A proline in a loop, just ahead of a helix, marked the binding site on the target, a bacterial UPF0033 domain-containing protein. Around it, two helices presented a mixture of hydrophobic and charged side chains.

Target sequence: MSQRHVLDCHRLLCPLPVIRVQDRVAQLAPGDELEAVCTDSGALSDIPAWCRLNGHQVLETRENDGEYVVVLRVGGDPA

Starting minibinder sequence: PRELQLLFKLTYELDNIDPELNLDEFEEKLDKMEETLEELKKNDMDNPDIRVLFRSLRRMFRVFKRMLREAKKGKKGGKHHHNQ

The two are predicted to dock like this:
Amino acid sequence: MSQRHVLDCHRLLCPLPVIRVQDRVAQLAPGDELEAVCTDSGALSDIPAWCRLNGHQVLETRENDGEYVVVLRVGGDPA
Amino acid sequence: PRELQLLFKLTYELDNIDPELNLDEFEEKLDKMEETLEELKKNDMDNPDIRVLFRSLRRMFRVFKRMLREAKKGKKGGKHHHNQ
Repeated sequence: MSQRHVLDCHRLLCPLPVIRVQDRVAQLAPGDELEAVCTDSGALSDIPAWCRLNGHQVLETRENDGEYVVVLRVGGDPA
Repeated sequence: PRELQLLFKLTYELDNIDPELNLDEFEEKLDKMEETLEELKKNDMDNPDIRVLFRSLRRMFRVFKRMLREAKKGKKGGKHHHNQ
């Protein structure tokens, strides 16, 4: 059963949010979802790029009141 | 990928620079890390997603180098009027 987790990346200068995402995803299972909440707009480019490199799927991006959010699903098997 | 691992290593090192370093030690560390970053640029920039992350890290380096330049100016004057 997949679960959605929230990761706080406020006040982190890019590309630091990607480091935090990588560390957290290493603790998650395939199919789990991670919502990364950032304040650097570069996260909307950096995290999706990282996901493509590592076989994770971007489900959604949002921006709201100075927050930039990327939701991803953890890939199970890079082949 | 190995390029991604190197980029992350440099990012982590930059974020965790020893706060006890004086400005000369800080500059030397930044210079060494920048050499490593530019070496990566020479070899492995075919992947557009790697390029996104490379550019992001280079921007972070530029921020730190700007902070260093301002700190060196302020140190000579002993002033607190800076970065406003």

The binder's first helix lay against target Pro15, Leu16 and Ile19, while its third ran from target Leu13 past Asp46 to Arg52 and Leu53. All structures were modelled and all binding effects predicted from them; nothing was measured. Each variant was compared with its parent, the best design up to that point.

The first variant changed phenylalanine 8 to alanine and valine 52 to phenylalanine. Phe8, in the first helix, had contacted target Val18, Ile19, Gln22 and Trp50; Val52, in the third, target Ser45 and Ala49. Carrying these edits, the binder was predicted to bind far worse than the parent. No reliable pose emerged, but it may have opened a cavity under one helix and crowded the other.

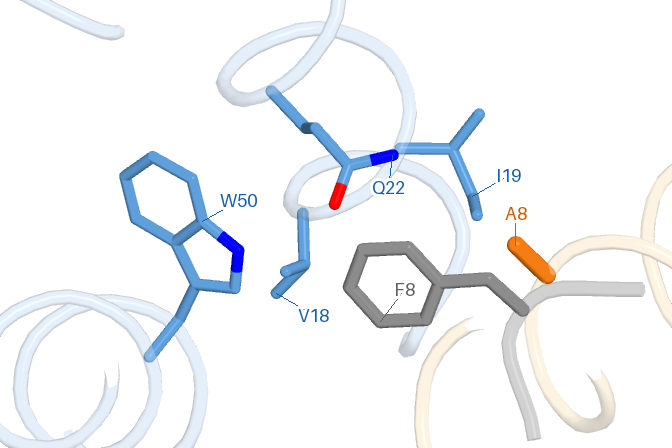
Phenylalanine 8 to alanine on the parent's pose, with the old side chain gray, the new orange, and target Val18, Ile19, Gln22 and Trp50 blue. Here and below, any dashes link polar atoms that lie close in one sampled model; the text counts only contacts that most of the models share.

Leucine 4 to glutamine, phenylalanine 8 to leucine, aspartate 49 to serine and leucine 53 to phenylalanine came next. Binder Leu4 had touched target Leu53, binder Asp49 had formed a salt bridge with target Arg52, and binder Leu53 had rested on target Asp46. With these edits in place, predicted engagement of the target was much poorer. The binder could not be placed reliably, and removal of the bridging charge was one possible cause.

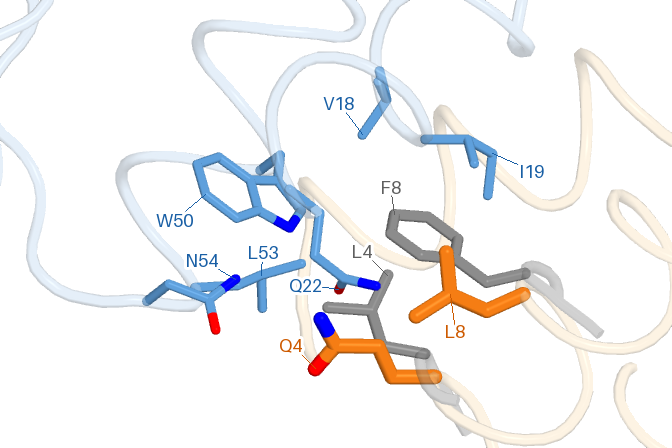
Phenylalanine 8 to leucine and leucine 4 to glutamine on the parent's pose, near target Ile19, Trp50 and Leu53.

Threonine 11 to tryptophan and serine 56 to tyrosine replaced small residues against target Pro15; the serine had also hydrogen-bonded to target Asp46. The computed outcome was a large loss of binding. No dependable complex resulted, perhaps because the space around the proline could not hold these large rings.

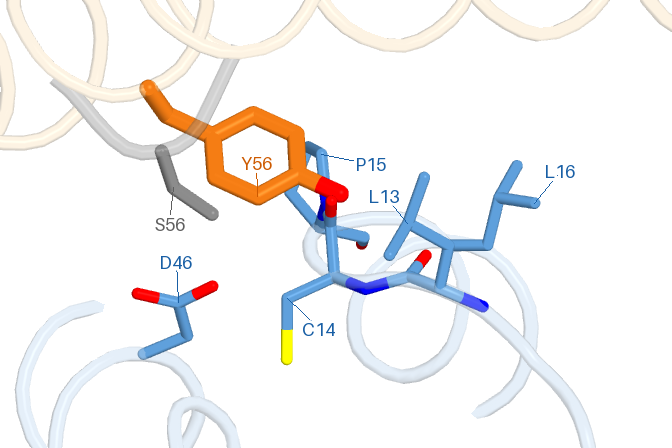
Serine 56 to tyrosine on the parent's pose, near target Pro15 and Asp46.

Phenylalanine 8 to leucine, at the patch around target Ile19, was then paired with glutamate 20 to serine, in a loop without lasting target contact. For this variant, binding was expected to be stronger, and it became the parent. Binder Leu8 contacted only target Ile19, and Ser20 stayed free. A smaller hydrophobic residue may have fitted the patch more easily, although neither edit was tested alone.

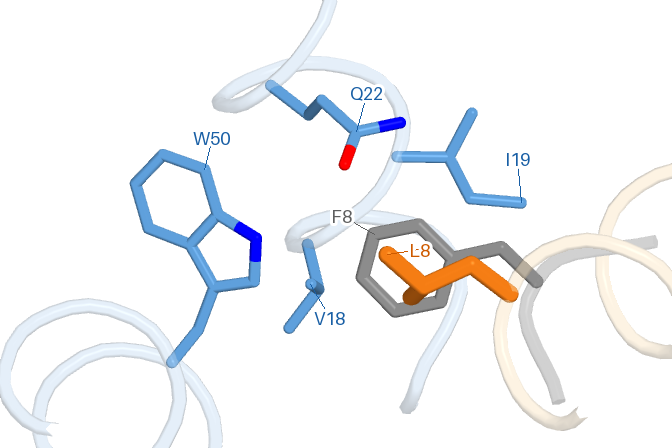
Phenylalanine 8 to leucine, with target Val18, Ile19, Gln22 and Trp50.

Valine 52 to methionine and leucine 53 to histidine altered neighbours covering target Ser45, Asp46 and Ala49. When introduced into the binder, they severely impaired predicted binding. The pose was unresolved; a longer side chain beside a polar ring plausibly disrupted close packing between helices.

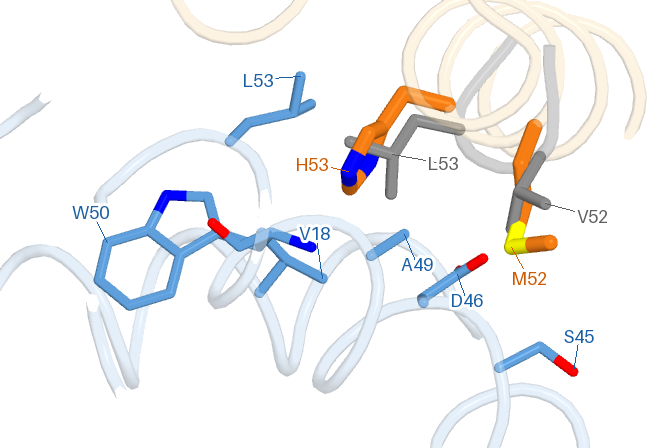
Leucine 53 to histidine and valine 52 to methionine, with target Ser45, Asp46 and Ala49.

Arginine 59 to lysine accompanied valine 63 to isoleucine, farther along the third helix. Only the valine had a stable contact, with target Leu13. Modelled binding after these edits remained comparable, and the parent was kept. Binder Lys59 stayed unengaged and Ile63 merely grazed target Leu13, suggesting a rim tolerant of conservative changes.

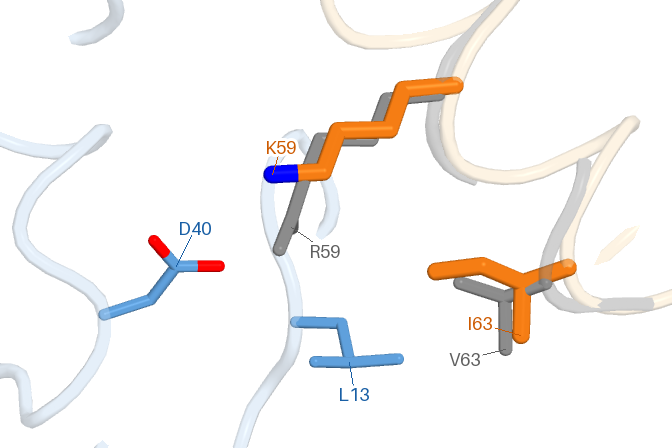
Valine 63 to isoleucine and arginine 59 to lysine, with target Leu13 and Asp40.

Another variant combined leucine 4 to isoleucine, aspartate 49 to tyrosine, leucine 53 to methionine and leucine 57 to methionine. The old residues' target partners included Trp50, Arg52, Asp46 and Pro15, respectively. Carrying this set, the binder was predicted to bind far more weakly. Without a credible pose, the effect of removing the acid could not be separated from that of reshaping the hydrophobic face.

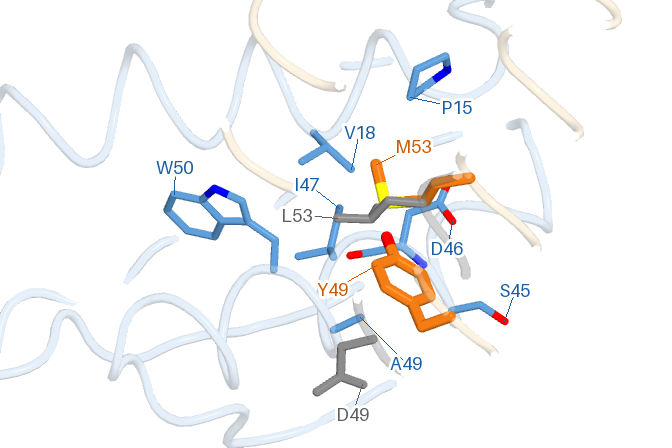
Aspartate 49 to tyrosine and leucine 53 to methionine, with target Asp46, Ala49 and Trp50.

Histidine 82 to tyrosine and asparagine 83 to histidine lay in the binder's tail, which had no persistent target contact. With both in place, the target was engaged better in the prediction, and they were carried forward. The tail remained free, but binder Tyr12 gained hydrogen bonds to target Gln22, Asp23 and the Ile19 backbone, while binder Leu4 left target Trp50. The contacts did not explain how such remote edits acted.

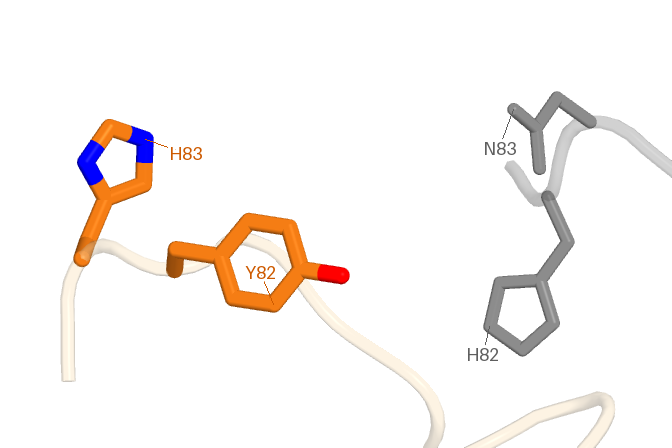
Histidine 82 to tyrosine and asparagine 83 to histidine, with the old binder laid onto the new pose and no target residue nearby.

Leucine 8 to phenylalanine, leucine 53 to arginine, methionine 60 to threonine and valine 63 to phenylalanine followed. Binder Leu53 had contacted target Asp46, and Met60 target Pro15 and Leu16; the others made only glancing contact. The predicted outcome was a steep loss of binding. No pose was trustworthy, and any attraction between arginine and the target's aspartate was presumably outweighed by disturbed packing.

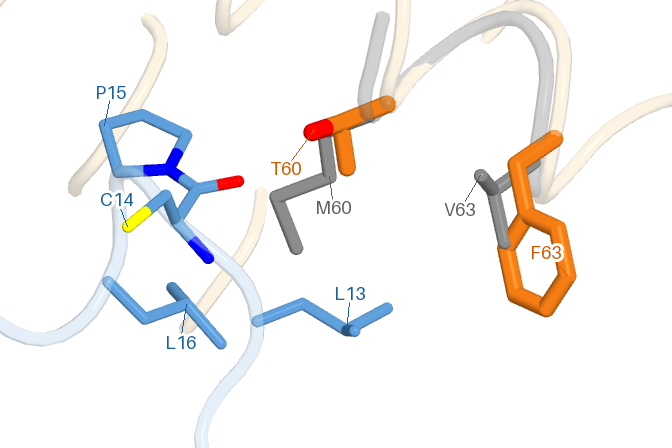
Valine 63 to phenylalanine and methionine 60 to threonine on the parent's pose, near target Leu13, Pro15 and Leu16.

Aspartate 49 to asparagine and leucine 53 to methionine changed the partners of target Arg52 and Asp46. For this variant, binding was expected to be much weaker than the parent's. Its placement was uncertain. Because both edits roughly preserved size, the aspartate's charge, the leucine's branched shape or both probably mattered.

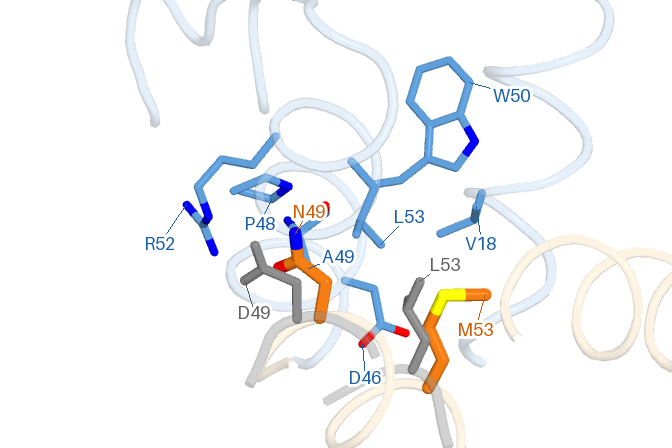
Leucine 53 to methionine and aspartate 49 to asparagine on the parent's pose, near target Asp46 and Arg52.

Tyrosine 12 to lysine came with asparagine 16 to glutamine. The tyrosine had hydrogen-bonded to target Ile19, Gln22 and Asp23, whereas the asparagine had no regular partner. When introduced, the edits had no appreciable effect on predicted binding and were not kept. Binder Lys12 touched only target Ile19, and Asp15 lost a salt bridge to target Arg20. New packing of binder Leu4 and Leu8 against target Trp50 and Ile19, respectively, may have compensated.

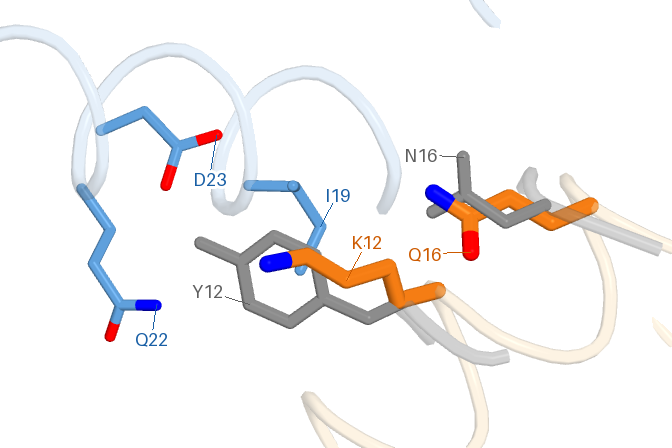
Tyrosine 12 to lysine and asparagine 16 to glutamine, with target Ile19, Gln22 and Asp23.

Threonine 11 to valine was combined with leucine 53 to tyrosine. The threonine had touched target Pro15, Leu16 and Ile19, and the leucine target Asp46. Computed binding after these edits deteriorated sharply. Binder Val11 kept those contacts, and Tyr53 added target Pro15, Val18 and a hydrogen bond to the Asp46 backbone. However, binder Tyr12 lost its hydrogen bonds to target Ile19 and Gln22, so the added bulk may have shifted the interface.

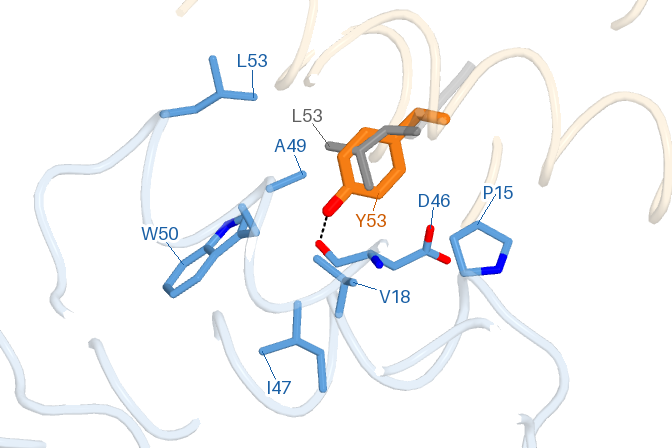
Leucine 53 to tyrosine, with target Pro15, Val18 and Asp46.

Threonine 11 to isoleucine and serine 56 to methionine again enlarged the residues flanking target Pro15. Carrying them, the binder was modelled as binding far worse. Ile11 retained the threonine's contacts; Met56 reached target Pro15 and Gly42 but lacked the hydrogen bond to Asp46, a likely cost. Binder Tyr12 also lost its bonds to target Ile19 and Gln22.

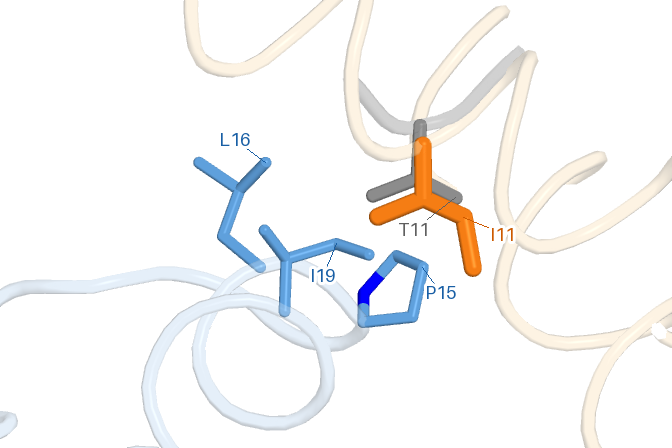
Threonine 11 to isoleucine, with target Pro15, Leu16 and Ile19.

Proline 1 to serine and threonine 11 to leucine replaced one residue brushing target Leu53 and another against target Pro15, Leu16 and Ile19. With these in place, predicted engagement about matched that of the parent, which was retained. Binder Ser1 was free, Leu11 preserved the packing, and Tyr12 lost its bond to the target backbone. The threonine's hydroxyl therefore seemed dispensable.

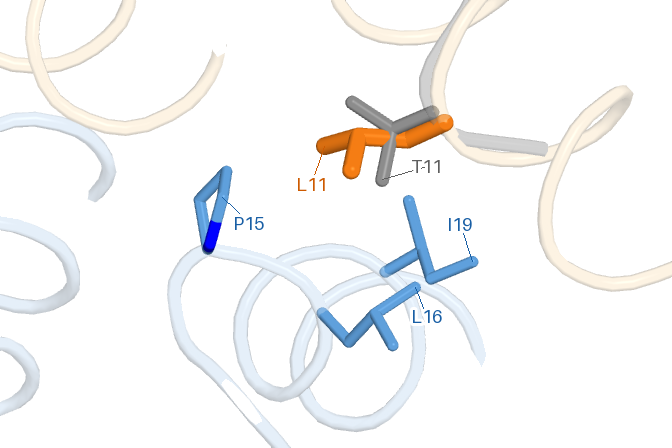
Threonine 11 to leucine, with target Pro15, Leu16 and Ile19.

Leucine 8 to glycine was paired with aspartate 15 to glutamate. The leucine had lightly touched the patch around target Val18; the aspartate had contacted target Leu16 and Ile19 and bridged to Arg20. The computed outcome was a large drop in binding. Binder Glu15 kept the bridge but left target Ile19, which Gly8 scarcely reached, and binder Tyr12 again lost hydrogen bonds. Glycine may have both uncovered the patch and destabilized the helix.

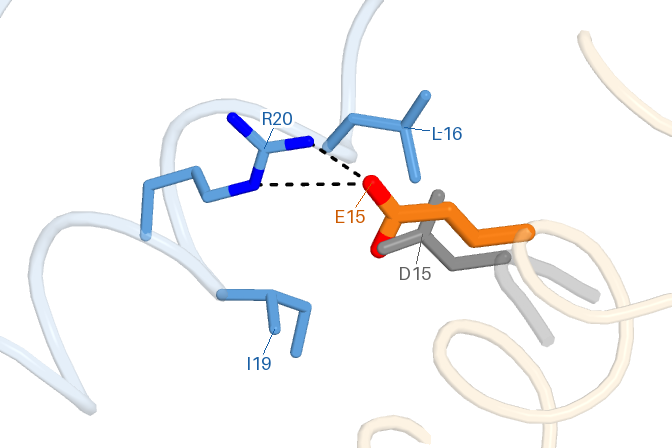
Aspartate 15 to glutamate, with target Leu16, Ile19 and Arg20.

Asparagine 47 to arginine and serine 56 to aspartate altered a loop residue skimming target Leu53 and the hydrogen-bond partner of target Asp46. For this variant, expected binding was far weaker. No convincing pose was found, possibly because the new carboxylate repelled the target's.

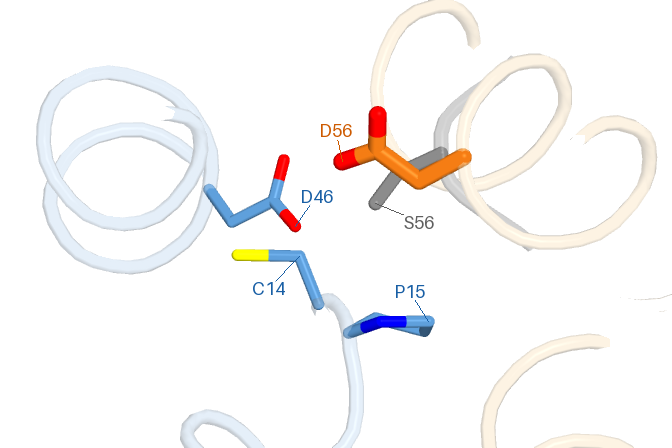
Serine 56 to aspartate on the parent's pose, near target Cys14, Pro15 and Asp46.

Glutamine 5 to asparagine, tyrosine 12 to lysine, glutamate 34 to arginine and valine 52 to isoleucine were made together. Only the tyrosine, at target Ile19, Gln22 and Asp23, and the valine, at target Ser45 and Ala49, had held stable contacts. When introduced, the edits improved predicted binding, giving a new parent. Binder Lys12 lay on target Ile19 and formed a salt bridge with Asp23, while Ile52 kept the valine's partners. Binder Leu53 gained target Ala49 and Trp50, and Ser56 gained target Cys14, though binder Leu4 and Thr11 lost some packing. Closer seating of the third helix and the new bridge may both have helped, but the same lysine had earlier appeared without a bridge or a gain.

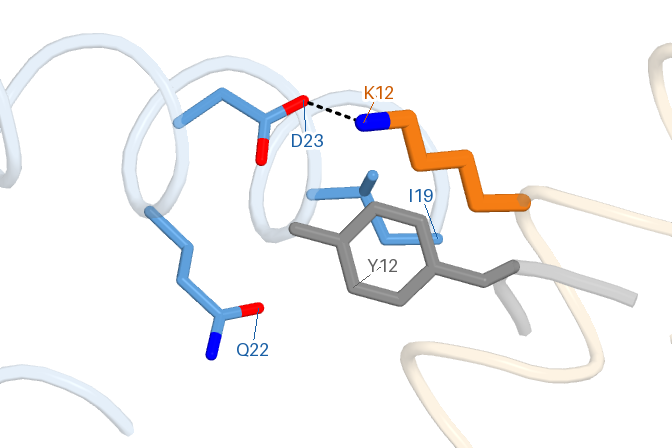
Tyrosine 12 to lysine, with target Ile19, Gln22 and Asp23.

Lysine 12 to valine and aspartate 49 to isoleucine put hydrophobic residues in place of those paired with target Asp23 and Arg52. Predicted binding after these edits deteriorated greatly. The complex was poorly defined, consistent with neither new side chain being able to form a salt bridge.

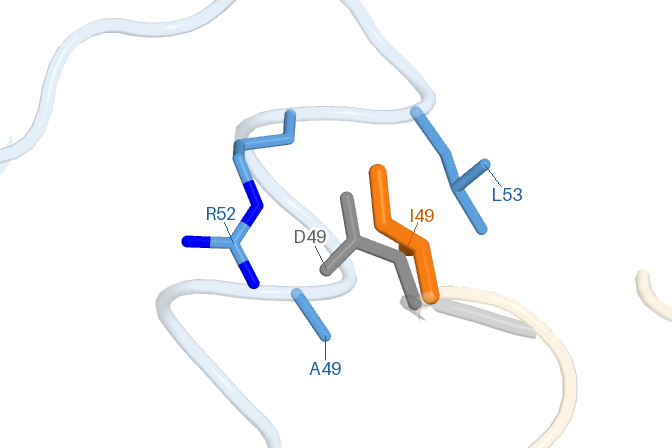
Aspartate 49 to isoleucine, with target Ala49, Arg52 and Leu53.

Leucine 8 to isoleucine and isoleucine 52 to tyrosine changed one residue on target Val18 and Ile19 and another on target Ser45 and Ala49. Carrying both, the binder was predicted to bind much worse. Ile8 contacted target Ile19 and Gln22, Tyr52 only brushed target Asp46, and binder Asp15 and Met60 left target Leu16 and Leu13, respectively. The ring was probably too large for the close approach of the helices.

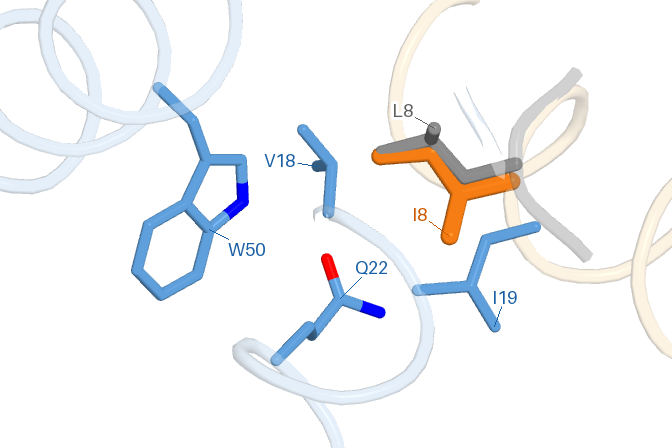
Leucine 8 to isoleucine, with target Val18, Ile19, Gln22 and Trp50.

The best design overall carried phenylalanine 8 to leucine, glutamate 20 to serine, histidine 82 to tyrosine, asparagine 83 to histidine, glutamine 5 to asparagine, tyrosine 12 to lysine, glutamate 34 to arginine and valine 52 to isoleucine. It was predicted to bind far better than the starting design, through a confidently modelled interface.

Final sequence: PRELNLLLKLTKELDNIDPSLNLDEFEEKLDKMRETLEELKKNDMDNPDIRILFRSLRRMFRVFKRMLREAKKGKKGGKHHYHQ

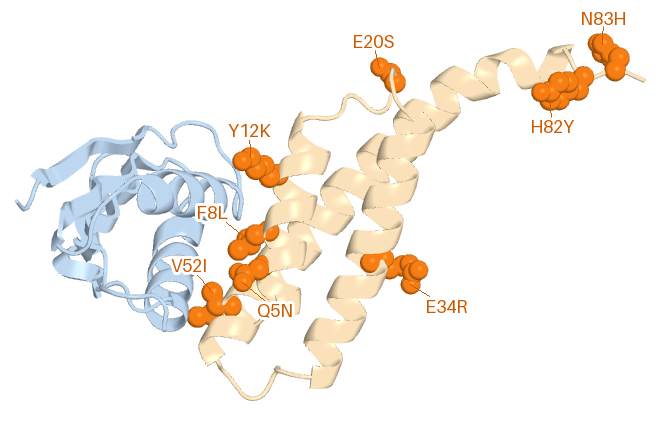
The final complex, with the target pale blue, the binder pale orange and side chains that differ from the start as orange spheres.

On the binder's third helix, the predictions favored an aspartate at 49 to pair with target Arg52, a branched aliphatic residue at 52 over target Ser45 and Ala49, leucine at 53 against target Asp46, Ala49 and Trp50, and a small hydrogen-bond donor, serine, at 56 for target Asp46. Binder Leu57 and Met60 supplied hydrophobic cover around target Pro15. On the first helix, they favored leucine at 8 against target Val18 and Ile19, and lysine or tyrosine at 12 to cross target Ile19 and reach Asp23. Position 11 accepted threonine or leucine, and binder Asp15 lay against target Leu16.

The predictions disfavored variants that removed the charge at 49, replaced the leucine at 53, put aromatic rings at 52, put bulk or an acid at 56, or shrank position 8 to alanine or glycine. Because every variant combined edits, these preferences remained inferences from recurring patterns.